# Minibinder mutations at the surface of a Rieske domain-containing protein

The binder covers a patch of strands and loops on a Rieske domain-containing protein from Burkholderiaceae, where hydrophobic side chains lie among polar residues and exposed backbone. All structures and effects described here are computed, by predicting each complex and scoring its interface, and none is measured.

Target sequence: MSDIKCTDNVKSWARVDGLSSSATAFPAVAKIGDLRVVILDTGNGLRGVELACPHMKAPMSNGIMMGQGTMVRCPKHNFIFRLSDGKGVNCVGLNLKVYEVRRDGDGVEVLV

Starting binder: QSRVGGMTFEEIFEKLKKLEDKDKFRKPMKKLVRFAINSIDDKDLFKYAYIMHYFHEKDPEKYKIAFKLLMEQ

A model of the two together, with the target as the first chain:
Amino acid sequence: MSDIKCTDNVKSWARVDGLSSSATAFPAVAKIGDLRVVILDTGNGLRGVELACPHMKAPMSNGIMMGQGTMVRCPKHNFIFRLSDGKGVNCVGLNLKVYEVRRDGDGVEVLV
Amino acid sequence: QSRVGGMTFEEIFEKLKKLEDKDKFRKPMKKLVRFAINSIDDKDLFKYAYIMHYFHEKDPEKYKIAFKLLMEQ
Repeated sequence: MSDIKCTDNVKSWARVDGLSSSATAFPAVAKIGDLRVVILDTGNGLRGVELACPHMKAPMSNGIMMGQGTMVRCPKHNFIFRLSDGKGVNCVGLNLKVYEVRRDGDGVEVLV
Repeated sequence: QSRVGGMTFEEIFEKLKKLEDKDKFRKPMKKLVRFAINSIDDKDLFKYAYIMHYFHEKDPEKYKIAFKLLMEQ
């Protein structure tokens, strides 16, 4: 029986090339290896979501902020997701991957 | 006030709660789903979300039907 470690669950901050916390207009798409993360300015900090809506992969770069920065809506079919945990608000059981994002000097980092 | 098939969200919700026959439930639920996913009115979107949460909590068989209809759009 193989010993499966949970080290792949360890997250680290990844610097996003080409983004500036002061100059970038959000939403912006961050490339981190093969990941594509949409960074949103919620009004209370930055938050990340996966680029592809889990329903039909519509780009969340076109997502619409709702609930005073607590939710994002995919405009294709109006699926709404909480930014805190990615859970579907009008689509319980469907989840959007979410990421912590921080400003670090003039840089932007995503916890992956 | 938005209307789906001539009824408000509240009227449709009460109708959907009372329908016991799955085949009779599916048709008005599909109309509600189609209306909600095409609406740009935040109030309609949150009312729809409430209905989905209600069935998820209180009537899992109806929720399963509603969720399948939603995912088919």

Each round mutates the best design so far, and its mutations are carried forward only where stated.

## Helices 3 and 4 and their neighbors

Round 1 combines A36L, in helix 2 where alanine grazes target Asn78, with A49Q, in helix 3 against target Val89 and Asn90. Predicted affinity decreases. The variant cannot be placed reliably, and either larger side chain may crowd the interface.

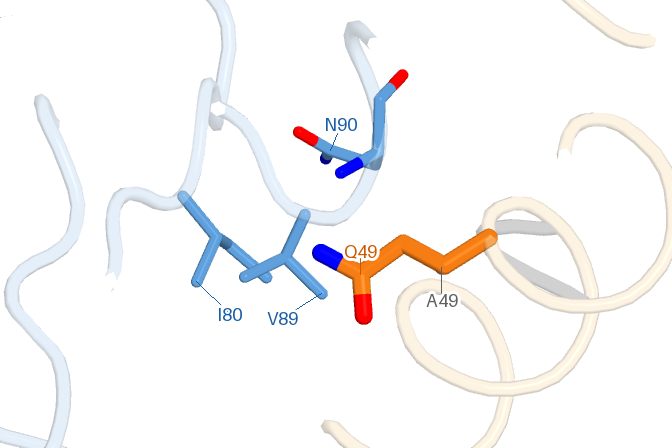
A49Q overlaid on the earlier pose, with the old side chain gray, the new one orange, and target Ile80, Val89 and Asn90 blue. Dashes in these pictures mark polar contacts in a single prediction; a bond that most other predictions lack is treated as absent in the text.

Round 2 makes H56P/Y63F/F67Y. Binder His56 and Tyr63 rest on target Val92, Tyr63 also hydrogen-bonds to its backbone, and binder Phe67 meets target Cys91. The variant ranks far lower. Its pose is uncertain, but proline could distort helix 3, and phenylalanine lacks the hydroxyl for that bond.

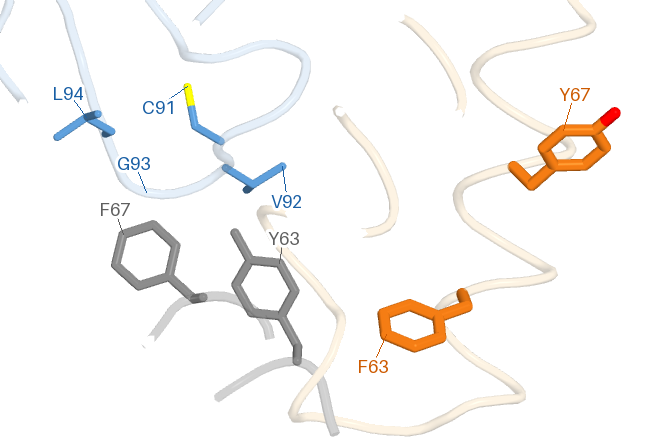
Y63F/F67Y overlaid on the earlier pose, beside target Cys91 through Leu94.

In round 3, D42H/F67Y/L70I alters residues touching target Met66, Cys91, and both Phe79 and Cys91, respectively. The set is predicted to be roughly neutral. Binder His42 keeps its contact, Tyr67 only brushes target residues 91–94, and Ile70 retains just target Phe79. F67Y is tolerated here, which suggests that its partners account for the loss in round 2.

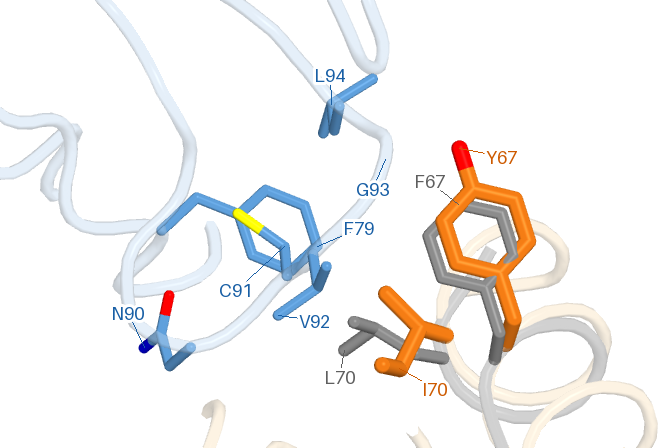
F67Y/L70I with target Phe79 and Asn90 through Leu94.

Round 4 introduces L45Q/H53E. Binder Leu45 lies against target Arg73, Asn78 and Ile80, while binder His53 touches target Val92 and hydrogen-bonds to the Val89 backbone. The pair is expected to hurt. No dependable pose emerges, though glutamine is less hydrophobic than leucine, and glutamate cannot replace histidine as a hydrogen-bond donor.

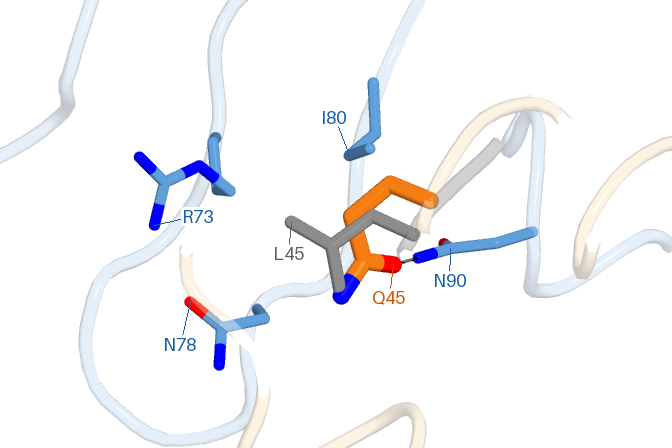
L45Q among target Arg73, Asn78, Ile80 and Asn90.

Round 5, L45Y/Q73A, changes the same leucine and the binder's terminal Gln73, which has a backbone hydrogen bond with target His77. The variant is predicted to bind more weakly. Its contacts are unresolved, but tyrosine may be too bulky for the leucine's place.

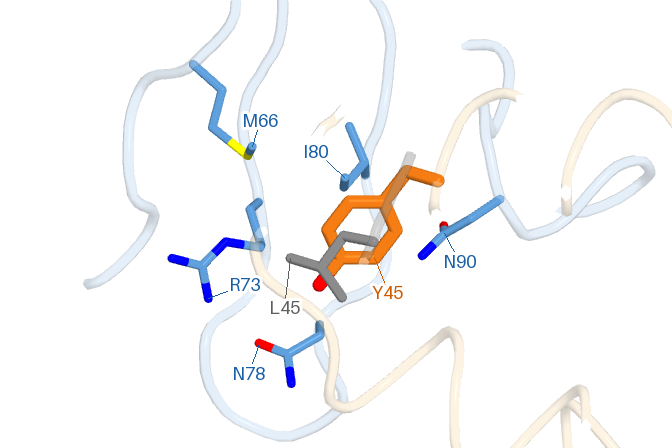
L45Y near target Met66, Arg73, Asn78 and Ile80.

Round 6 tests L45Y/F46R, pairing that tyrosine with a change to binder Phe46, which covers target Met66 and Met71. The design ranks lower and lacks a reliable pose. Tyrosine is a plausible shared cause with round 5, although neither round isolates it.

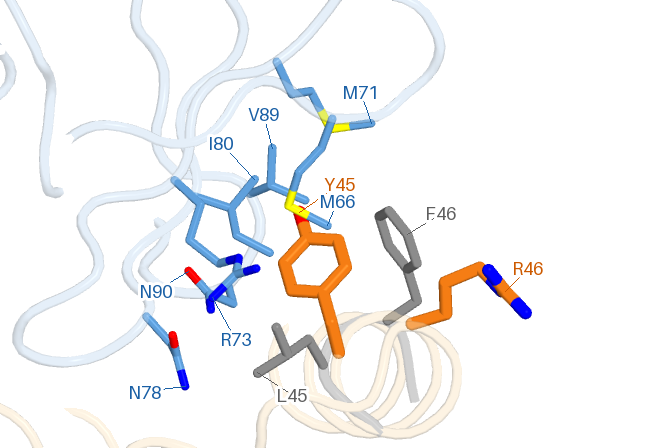
L45Y/F46R overlaid on the earlier pose, near target Met66, Met71, Arg73 and Ile80.

## The binder's connecting loop and C-terminal end

Round 7 makes S39T/L70E. Binder Ser39, in a loop, has a backbone hydrogen bond with target Asn78, and binder Leu70 sits against target Phe79 and Cys91. Predicted affinity increases greatly, and both mutations are carried forward. The new residues keep the same contacts, which leaves the gain unexplained. Threonine might stiffen the loop, while glutamate might pack through its methylene groups and offer a polar tip.

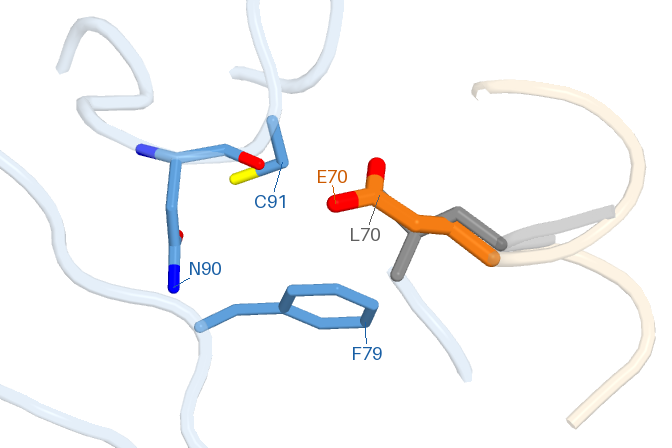
L70E beside target Phe79, Asn90 and Cys91.

In round 8, F46W/M52G/Q73R replaces the phenylalanine on target Met66 and Met71, a methionine skimming target Asn90, and the glutamine bonded to target His77. The combination is predicted to be strongly deleterious. With no trustworthy pose, the bulk of tryptophan and loosening of helix 3 by glycine are only candidate causes.

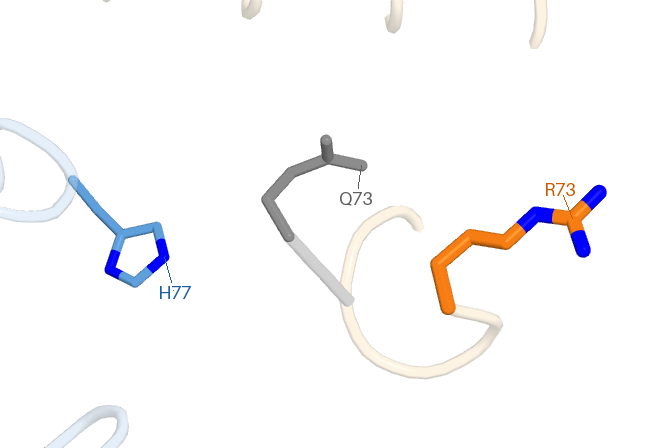
Q73R overlaid on the earlier pose, beside target His77.

Round 9 applies F67L/M71D. Binder Phe67 now rests on target Leu94, while binder Met71 touches target His55, Phe79 and Leu94 and has a backbone hydrogen bond with His55. Predicted affinity decreases sharply. The binder adopts a different pose, with its Leu67 grazing target Ile64 and Pro75 and its Asp71 finding no consistent partner. A short, charged side chain probably suits the methionine's largely hydrophobic site poorly, though losing the aromatic ring may also matter.

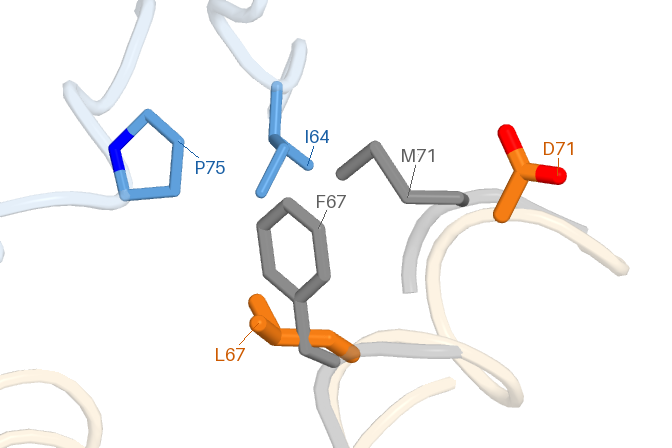
F67L/M71D near target Ile64 and Pro75, with the old binder overlaid on the new pose.

## Helix faces along target residues 66–94

Round 10 brings I37H/F46W. Binder Ile37 contacts target His77 and has a backbone hydrogen bond with Asn78, while binder Phe46 lies on the two target methionines. The variant ranks far lower, and its placement is unclear. Lost aliphatic packing or the larger ring could be responsible.

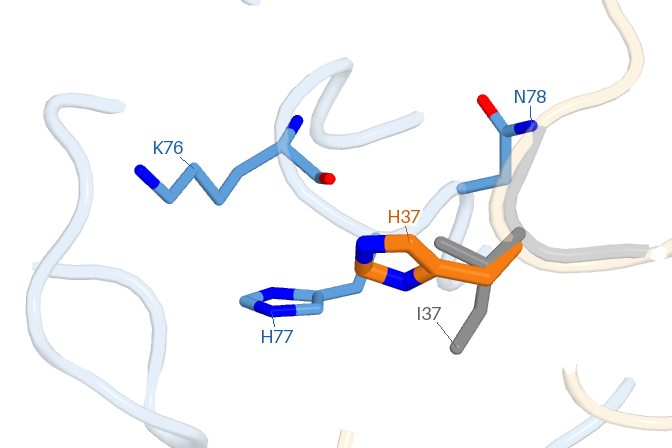
I37H overlaid on the earlier pose, with target Lys76, His77 and Asn78.

Round 11, F46W/H56I/Y63E, changes that phenylalanine along with the histidine and tyrosine on target Val92. Much weaker binding is predicted, without a settled pose. Glutamate would supply neither the tyrosine's ring nor its donor hydroxyl. However, F46W now appears in three large losses and may contribute to each.

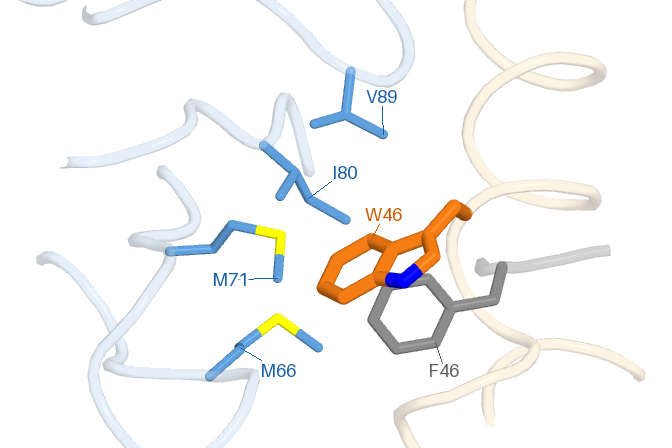
F46W with target Met66, Met71, Ile80 and Val89.

In round 12, A49Y/F67W replaces the alanine against target Val89 and Asn90 and the phenylalanine on target Leu94. The pair is expected to hurt considerably. The contacts cannot be assigned, but together with round 1 the result suggests little room at binder position 49.

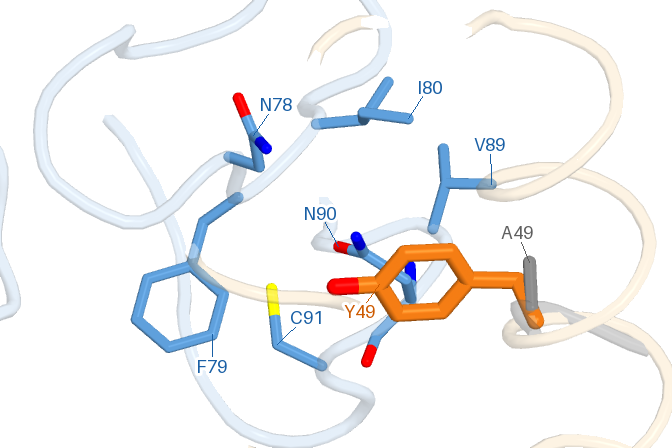
A49Y overlaid on the earlier pose, near target Asn78 through Ile80 and Val89 through Cys91.

## Around target His77, Asn78 and Phe79

Round 13 makes T39E/E70L, at the threonine backbone-bonded to target Asn78 and the glutamate against target Phe79 and Cys91. The design ranks far lower. Both positions keep their contacts, although binder Leu45 loses target Ile80. This fits the value of the round 7 pair without showing which member matters more.

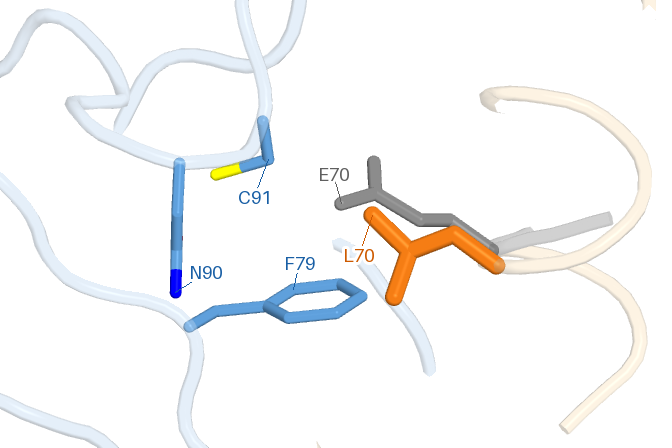
E70L beside target Phe79, Asn90 and Cys91.

Round 14 tests A36L/E70S, changing the same glutamate and binder Ala36, which now has a backbone hydrogen bond with target Asn78. Predicted affinity decreases. Leucine preserves that bond, while serine touches target Phe79 but not Cys91. Serine may be too short, although A36L also features in the round 1 loss.

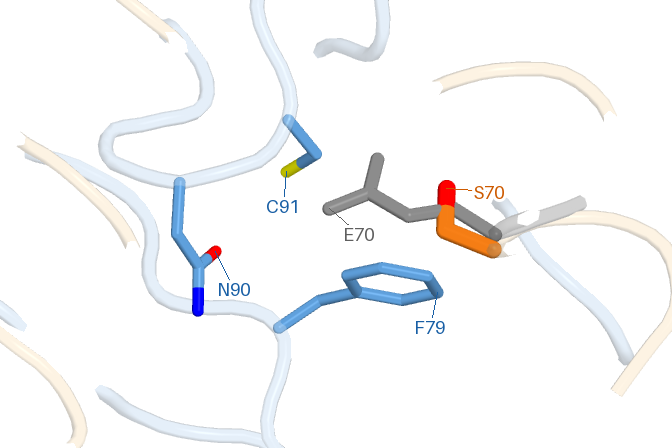
E70S with target Phe79, Asn90 and Cys91.

Round 15 introduces A36Q/I37M/F46A. Binder Ala36 and Ile37 both have backbone hydrogen bonds with target Asn78, the isoleucine also touches target His77, and binder Phe46 covers target Met66 and Met71. The variant is predicted to bind more tightly, and all three mutations are carried forward.

Both bonds to target Asn78 persist. Binder Gln36 adds hydrogen bonds to target Asn90 and the His77 backbone, binder Met37 extends its packing to target Phe79, and binder Ala46 has no stable contact. Elsewhere, the backbone bond with target His55 passes from binder Met71 to Glu70, and binder Asp42 and Gln73 release target Met66 and His77, respectively. The new helix 2 contacts plausibly outweigh these losses, though no mutation is isolated.

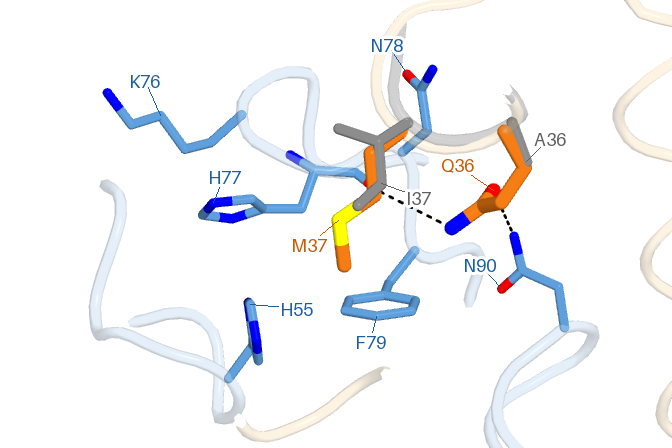
A36Q/I37M with target His55, Lys76 through Phe79, and Asn90.

Round 16 applies Q36N/L45R to the glutamine linking target His77, Asn78 and Asn90 and the leucine against target Arg73 and Asn78. The pair is predicted to be strongly deleterious, and the pose is unresolved. Asparagine may be too short to span the glutamine's partners, and arginine may be repelled by target Arg73.

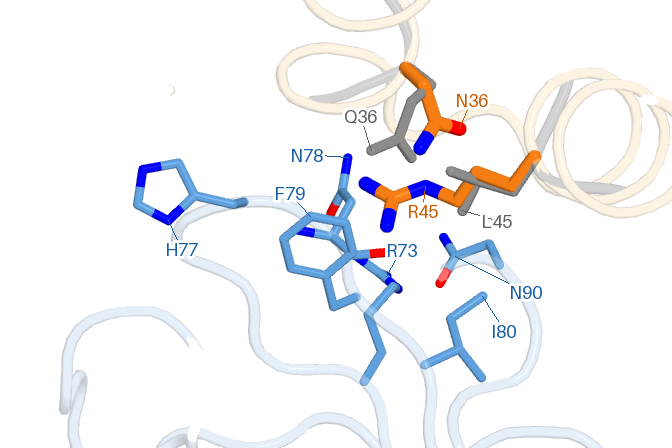
Q36N/L45R overlaid on the earlier pose, near target Arg73, His77, Asn78 and Asn90.

## The whole interface

The best design overall comes from round 15 and carries A36Q/I37M/S39T/F46A/L70E. It ranks far higher than the start, and its interface is confidently predicted.

Final binder: QSRVGGMTFEEIFEKLKKLEDKDKFRKPMKKLVRFQMNTIDDKDLAKYAYIMHYFHEKDPEKYKIAFKLEMEQ

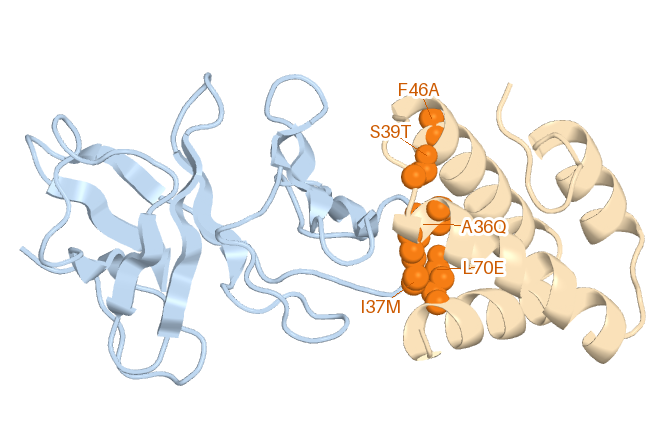
The final complex, with the target pale blue, the binder pale orange, and side chains that differ from the start as orange spheres.

The predictions favor a binder that hydrogen-bonds to target Asn78 through backbone contacts at positions 36, 37 and 39. They favor a long amide at 36 reaching target His77 and Asn90, alongside a flexible hydrophobic residue at 37 reaching target Phe79. Binder Thr39 and Glu70 are favored as a pair, with hydrophobic Met71 against target His55, Phe79 and Leu94. Elsewhere on the binder, the preferred design keeps leucine at 45, a small residue at 49, hydrogen-bond donors at 53 and 63 for the target Val89 and Val92 backbone, and rings at 56 and 67. Contact with target Met66 and Met71 appears dispensable.

The predictions disfavor combinations with bulk at binder position 49, polar or larger replacements at 45, tryptophan at 46, aspartate at 71, or proline or glycine within helix 3. Because every round changes several residues, each single-position preference remains an inference.